# Mutational analysis of a minibinder against YopX

The target, YopX protein, possibly a single domain of it: MREILFKAKRTDNGEWVEGYHAFIDGVHYIYTGKSRSGGLYVVAERFDVDPSTLCQYTGLTDKNGKKIWENDIIGFLDVRQYDNGYAEHYCIGQVVWDEETVSFQVTERLSCESYEALDGECEVIGNIFDNPELLGGGTDDPD

The starting binder, of 81 residues: GELYVVIHTEDGRVIPIEIESDIEFGGFKINVDSAKDLSEEEREKIREILEKHKEEIKENLEEKTGEAPEVEIEPVEDPDN

Co-folded model of the target and the binder:
């Protein structure tokens, strides 16, 4: 069964923490600890977290072995067909949950099209909270 | 308490249970009744899981505190008052 992990920013210092999410008496928490006995339980420390930063683990890793989370910004290659052949284009997109496919997909930043790009060849380059400029504010390059 | 045992149910719920330091006991107590929104059947299953893995829980606590603590899972079964 896929491990259900989340990350979010702590409300007290803004640092990312990852672990098990719970919503109790109106407060969002992440419990961080080392899993033992095949994941039946964990002895954990509790952190209050900002729910607007809550991101689910996709269960997948990028080409460098880095975990891929909801709302990560990833770079990937898209093979595009032209009249004179094929070319690979470097694309950037946001990891989102797609209800139609019931899976995590990548919404490419320029076309807003959905891509099945979480295939071990992509790379995590940021996330929408720490690096919002990667999706649309960074047009300093005239190309 | 500062520490929790977090249990994952088969239906995907995350159940945090506080680990309370108890100076008079000389260790930690884990009270399953502190978890909210559980049936009596669910609490008993969780108590059984914690008792079964008590020695591993002690090892995890030893890693965090530097001592091998005594651990008691509460409440003891007692519907027969």
């Amino acid at each position: 069964m896929r491990e259900i992990l989340f990350k979010a920013k702590r409300t007290d210092n803004g640092e990312w923490v990852e672990g098990y999410h719970a919503f109790i008496d109106g407060v969002h928490y992440i419990y961080t600890g080392k899993s033992r006995s095949g994941g039946l339980y964990v002895v954990a420390e509790r952190f209050d977290v900002d729910p607007s930063t809550l991101c689910q683990y996709t269960g997948l890793t990028d080409k460098n072995g880095k975990k891929i989370w909801e709302n990560d910004i990833i770079g990937f290659l898209d093979v595009r067909q032209y009249d004179n052949g094929y070319a690979e284009h470097y694309c950037i997109g946001q990891v989102v949950w797609d209800e139609e496919t019931v899976s995590f997909q990548v919404t490419e930043r320029l076309s807003c099209e959905s891509y099945e790009a979480l295939d071990g060849e992509c790379e995590v380059i940021g996330n929408i909270f720490d690096n919002p400029e990667l999706l649309g504010g960074g047009t300093d390059d005239p190309d | 308490g500062e520490l929790y045992v977090v249990i994952h149910t088969e239906d995907g719920r995350v159940i945090p249970i506080e680990i309370e330091s108890d100076i008079e006991f000389g260790g930690f107590k884990i009270n399953v009744d502190s978890a909210k929104d559980l049936s009596e059947e669910e609490r008993e299953k969780i108590r059984e899981i914690l008792e079964k893995h008590k020695e591993e829980i002690k090892e995890n606590l030893e890693e965090k505190t530097g001592e091998a603590p005594e651990v008691e899972i509460e409440p003891v079964e007692d519907p027969d008052n």

The site comprises strand residues of the target, including Y20, I24, Y31 and V42 to R46, and loop residues such as R36, S37 and Y41. The binder's first strand pairs with the target backbone at V42 and A44. Its second strand lies over target Y20, I24 and Y31, and its helix faces target R36, S37, Y41 and V43.

All structures and changes in binding described here come from calculation, not experiment. Every mutation is in the binder, and each mutant is built on, and compared with, the best design so far.

## 1. K36P

K36P leaves predicted affinity about the same. Neither lysine nor proline makes steady contact with the target from this loop position, and the starting design is kept.

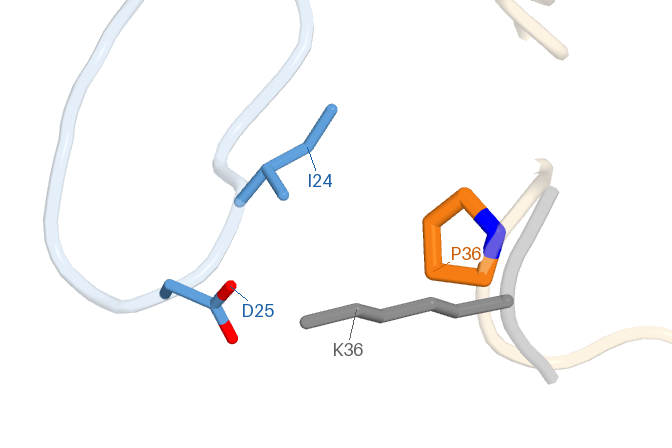
Binder K36P near target I24 and D25, with the old side chain in gray, the new in orange and target residues in blue, as in all close-ups. The close-ups each come from a single predicted structure, whose polar contacts are dashed; the discussion ignores those that don't recur across predictions.

## 2. V6R

V6R is computed to be strongly unfavorable and is discarded. In the first strand, valine rests against target Y31 and hydrogen-bonds through its backbone to target V42. With arginine, no reliable complex emerges, perhaps because a long, charged side chain fits poorly against this aromatic surface.

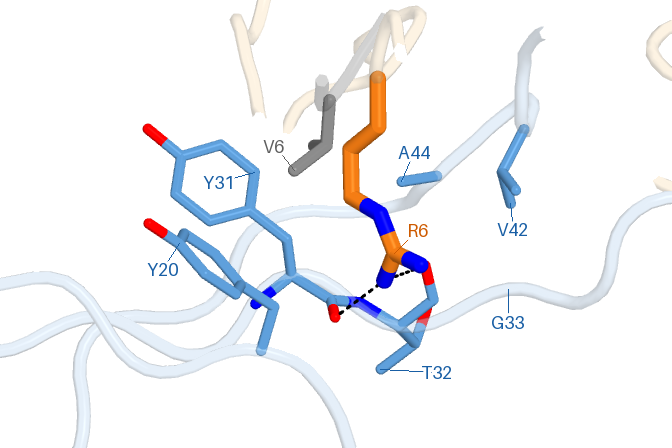
V6R with target Y20, Y31, V42 and A44.

## 3. P16M

With P16M, the modelled interaction is essentially unchanged. Methionine keeps proline's second-strand contacts with target I24 and Y31 and reaches target R46. However, binder Y4 loses its packing on target Y31, which may offset the gain. Proline stays.

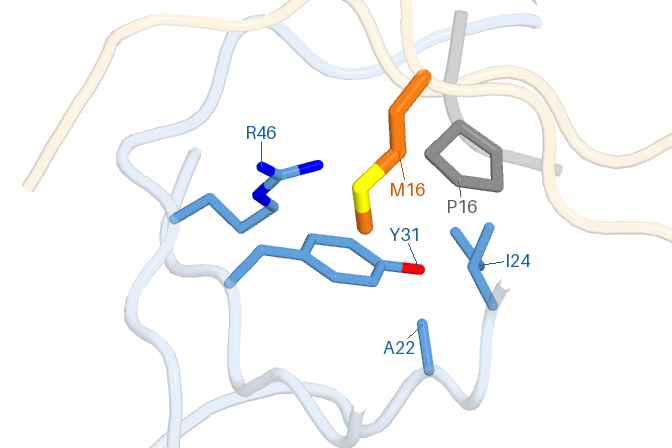
P16M with target A22, I24, Y31 and R46.

## 4. H8M and P16I

Predicted affinity rises with H8M and P16I. Methionine, in the first strand, lies against target Y20 as histidine did, while isoleucine touches target Y31 but loses proline's contact with target I24. Nonpolar packing on the tyrosines and isoleucine's preference for strands may help, although neither mutation can be credited separately. This becomes the best design so far.

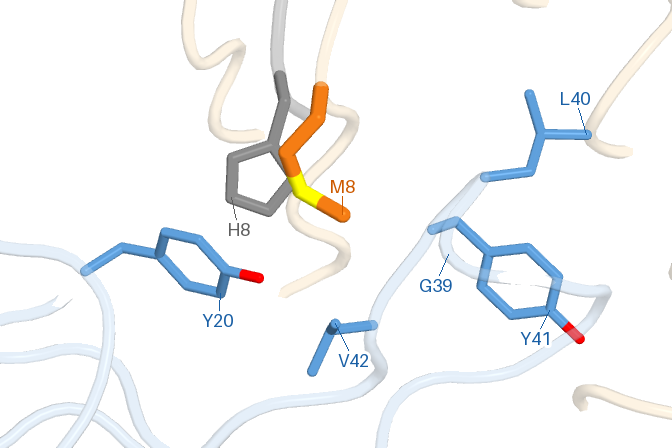
H8M with target Y20, L40, Y41 and V42.

## 5. I7M, M8L and V14Y

The calculation is indifferent to I7M, M8L and V14Y together. Binder M7 settles on target Y41, and binder Y14, in the second strand, meets target Y20 and hydrogen-bonds to the backbone of target I4. Both replace glancing contacts, but binder L8 gives up methionine's packing on target Y20. Gains and losses may cancel, and none is retained.

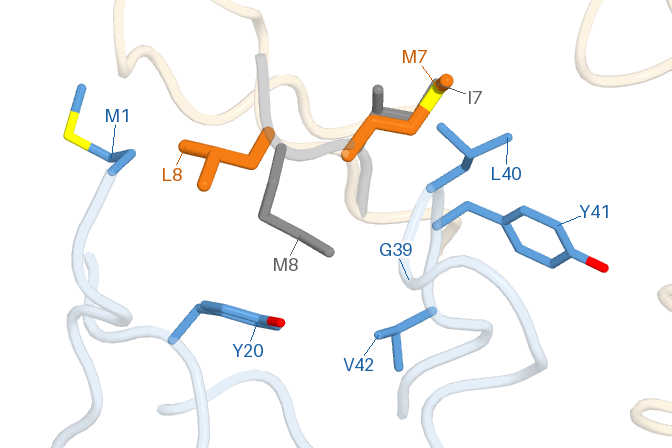
M8L and I7M with target Y20, L40, Y41 and V42.

## 6. E2K, V6K and N60I

The modelled interface deteriorates sharply with E2K, V6K and N60I, and all are dropped. Binder K2, near the N-terminus, loses glutamate's salt bridge to target R46. Binder K6 keeps the backbone pairing and forms a salt bridge with target E3, but leaves target Y31. In the helix, I60 adds packing on target R36. The new charge at position 6 is a plausible cause, given V6R, but is not isolated.

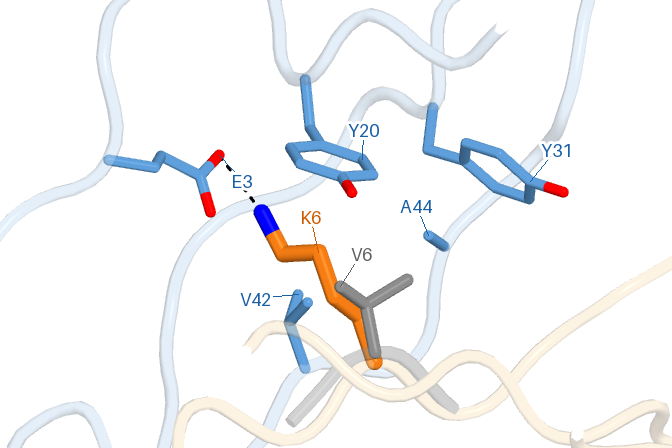
V6K with target E3, Y20, Y31, V42 and A44.

## 7. Y4K

Y4K is heavily disfavored by the calculation. This first-strand tyrosine packs against target Y31 and R46, hydrogen-bonds to the latter, and pairs with the backbone of target A44. Lysine yields no dependable binding geometry, probably because it removes the ring and brings positive charge toward the arginine. Tyrosine is kept.

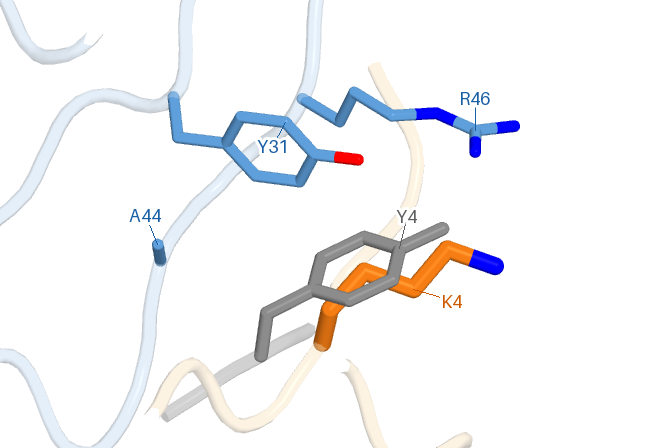
Y4K with target Y31, A44 and R46.

## 8. I16F

Predicted affinity hardly moves with I16F. The ring keeps isoleucine's contact with target Y31 and extends to target A22, while the binder's N-terminus gains contacts with target E45 and R46. There appears to be room for a larger side chain but no reward, so isoleucine remains.

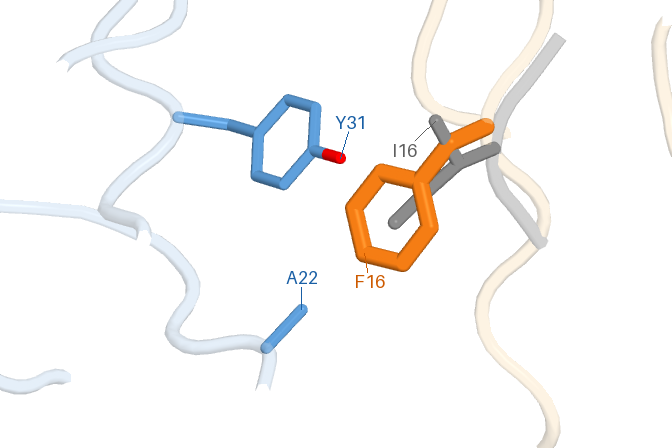
I16F with target A22 and Y31.

## 9. E2R and E56T

E2R and E56T make the modelled interaction weaker and are rejected. Arginine replaces the salt bridge to target R46 with an encounter between like charges. In the helix, threonine hydrogen-bonds to target R36 but loses glutamate's hydrogen bonds to target S37 and Y41. Binder V6 also loses its backbone pairing with target V42. Either mutation could be responsible.

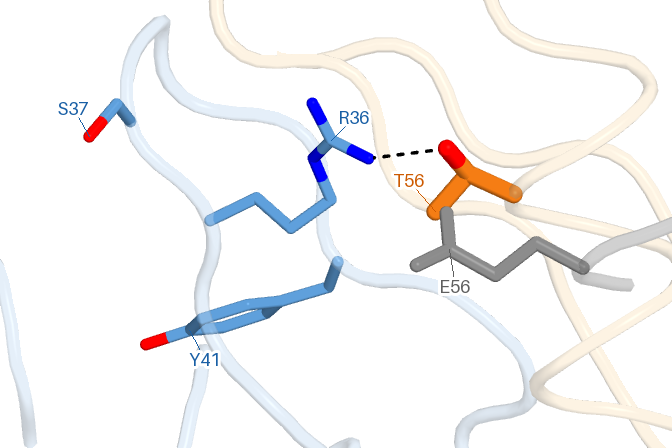
E56T with target R36, S37 and Y41.

## 10. I16L

I16L is computed to be neutral and is not adopted. Leucine lies on target Y31 just as isoleucine does, suggesting that the exact shape of this nonpolar side chain matters little.

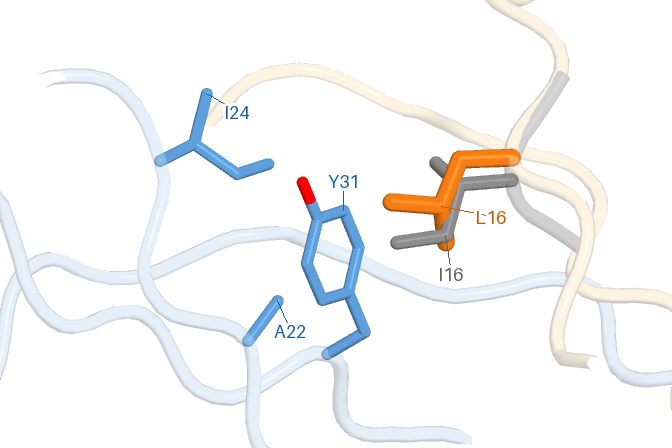
I16L with target A22, I24 and Y31.

## 11. N60I

The modelled interface improves with N60I alone, giving a new best design so far. Asparagine at this helix position packs only on target V43. Isoleucine, a better chemical match for valine, also lies along target R36, and binder E59 gains a salt bridge to that arginine. The loss in mutant 6 therefore probably came from one or both lysines.

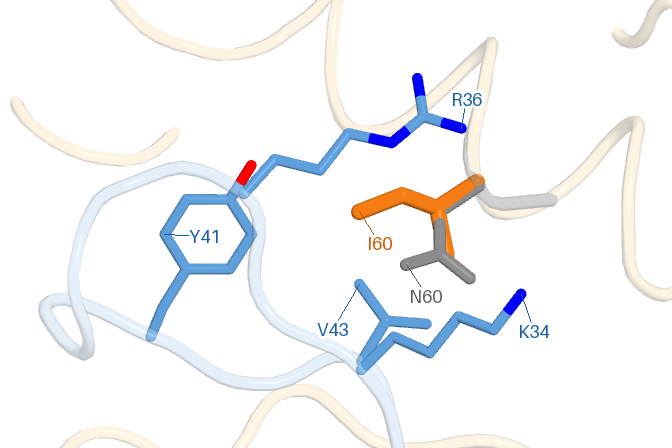
N60I with target K34, R36, Y41 and V43.

## 12. I16K

Predicted affinity falls with I16K, so isoleucine is retained. Lysine still touches target Y31, but binder V6 loses that tyrosine and binder M8 loses target Y20. Since several nonpolar residues are tolerated here, the charge is the likely disturbance.

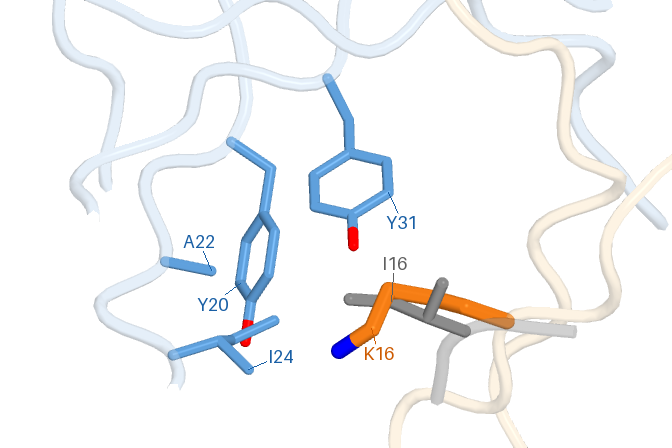
I16K with target Y20, A22, I24 and Y31.

## 13. V6E

V6E is computed to be highly unfavorable and is set aside. Valine by now packs against both target Y20 and Y31, whereas glutamate gives no trustworthy pose. Together with the arginine and lysine variants, this suggests that the position accommodates neither sign of charge.

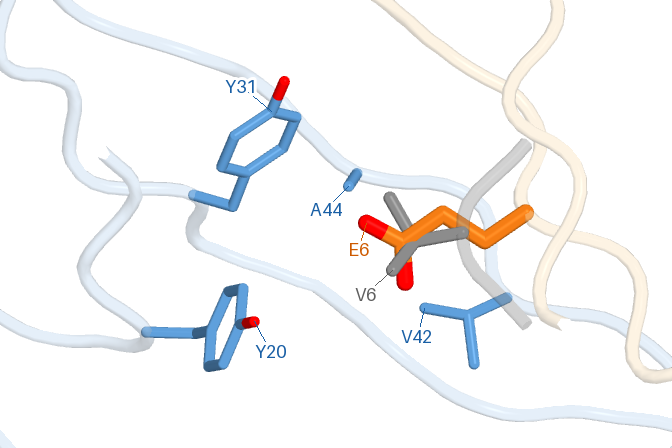
V6E with target Y20, Y31, V42 and A44.

## 14. I23S, G26L and V32P

I23S, G26L and V32P together are favored by the calculation and are carried forward. Positions 23 and 32 lie in loops and 26 in the third strand, and none steadily touches the target before or after. Elsewhere, binder I16 gains packing on target A22 and I24, and binder N31 on target I24, while the salt bridges from binder E2, E59 and E63 disappear. The effect is presumably indirect, through the binder's shape or placement, and cannot be assigned to one mutation.

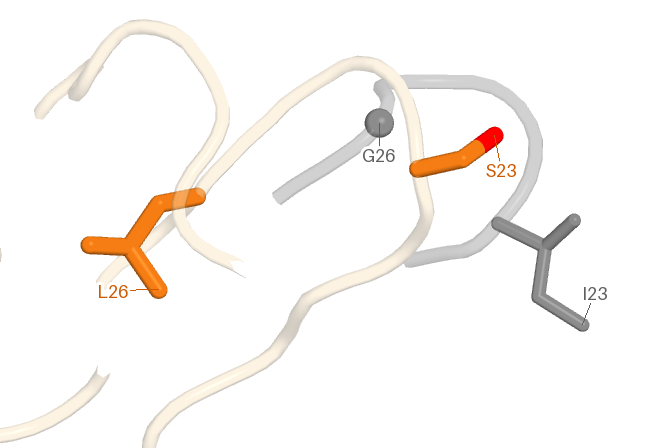
I23S and G26L, with the old binder overlaid on the new pose and no target residue near enough to draw.

## 15. L3T, I17G and H53A

The modelled interaction gets much weaker with L3T, I17G and H53A, and none is kept. Position 3, in the N-terminal loop, only grazes the target either way. In the helix, alanine still touches target Y41 but loses histidine's hydrogen bond and packing with target S37. Position 17 makes no steady target contact, yet glycine may loosen the second strand, as neighboring I16 loses target A22 and I24. These effects cannot be separated.

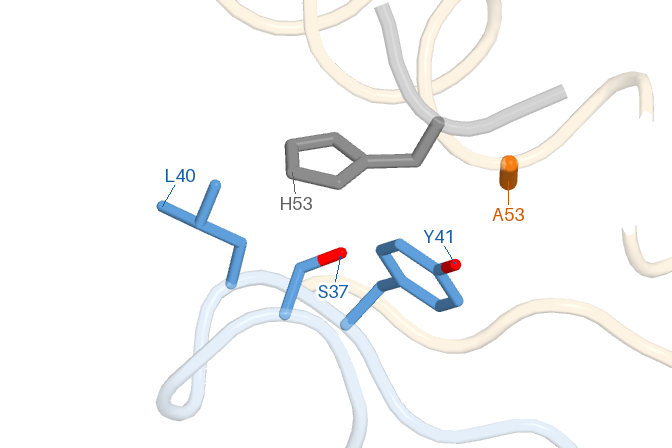
H53A with target S37, L40 and Y41.

## 16. E70D

E70D makes no appreciable difference to predicted affinity. It preserves the charge at a loop position without steady target contact, and glutamate stays.

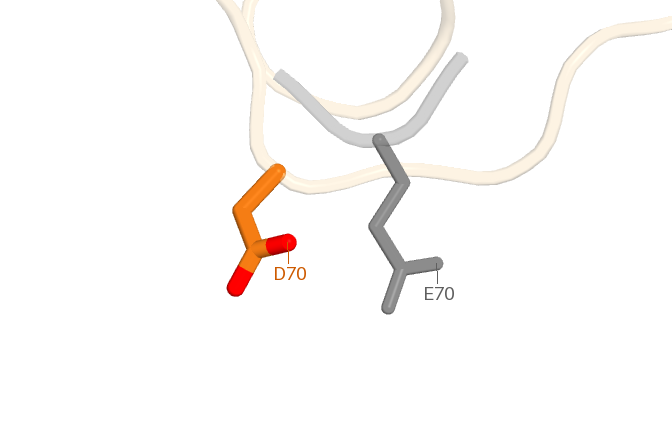
E70D, with no target residue near enough to draw.

## 17. L3F, Y4M and I16L

Predicted affinity falls steeply with L3F, Y4M and I16L, which are discarded. Binder F3 gains packing on target E45. Binder M4 preserves tyrosine's packing and backbone pairing but lacks its hydrogen bond to target R46. Binder L16 loses target A22 and I24 and merely brushes Y31, while binder V6 and M8 lose their tyrosine contacts. Because I16L was neutral earlier, Y4M is a reasonable suspect, though the background has since changed and L3F may contribute.

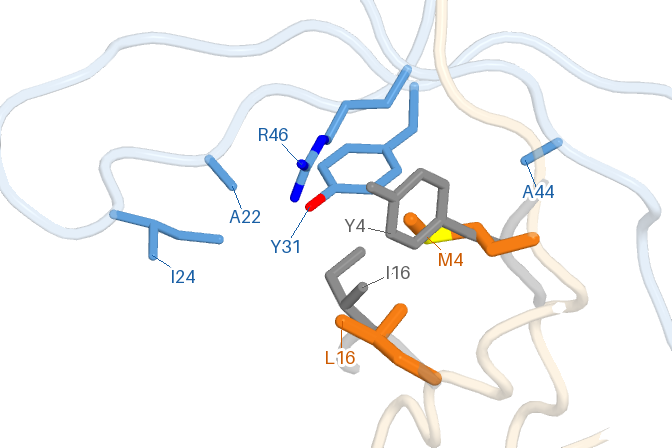
Y4M and I16L with target A22, I24, Y31, A44 and R46.

## 18. I60V

I60V leaves the modelled interaction about as strong, and isoleucine is kept. Valine holds the contact with target V43 but no longer reaches target R36, suggesting that nonpolar packing on V43 is the more important role.

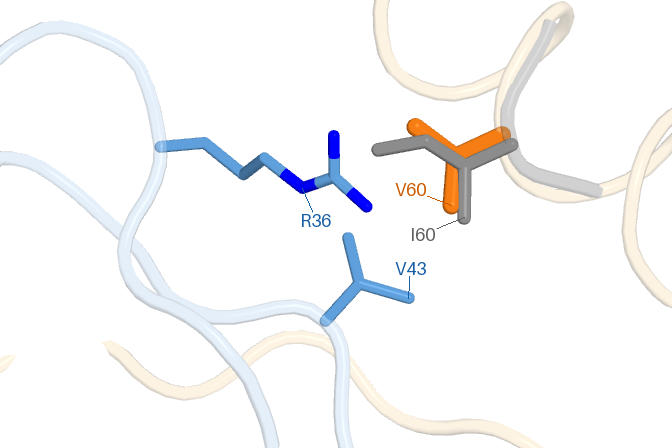
I60V with target R36 and V43.

## The final design

The best design overall is mutant 14: GELYVVIMTEDGRVIIIEIESDSEFLGFKINPDSAKDLSEEEREKIREILEKHKEEIKEILEEKTGEAPEVEIEPVEDPDN

It carries H8M, P16I, I23S, G26L, V32P and N60I. Its predicted affinity is far higher than that of the starting binder, and its interface is modelled with confidence.

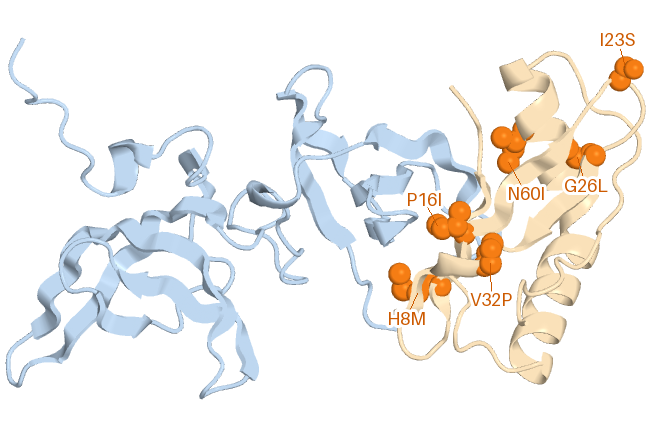
The final complex, with the target in pale blue, the binder in pale orange and side chains that differ from the start as orange spheres.

## What the target asks of a binder

The predictions favor a strand paired with the target backbone at A44 and V42, through binder positions 4 and 6. Position 4 is best served by tyrosine, which packs on target Y31 and hydrogen-bonds to target R46. Position 6 suits valine, lying against target Y20 and Y31. Nonpolar residues at binder positions 8, 14 and 16 extend this patch, with latitude in size at 16.

Around target Y41, the modelled interface uses binder V5, I7 and I57 for packing. Binder H53 and E56 hydrogen-bond to target S37 and appear worth preserving, although neither was changed alone. Position 60 favors isoleucine or valine against target V43. Residues away from the interface can also matter, apparently indirectly.

The calculations argue against lysine at binder positions 4 and 16, and against charge of either sign at 6. Additional contacts, including salt bridges, do not reliably raise predicted affinity; the more consistent guide is to preserve the strand pairing and the packing around the target's tyrosines.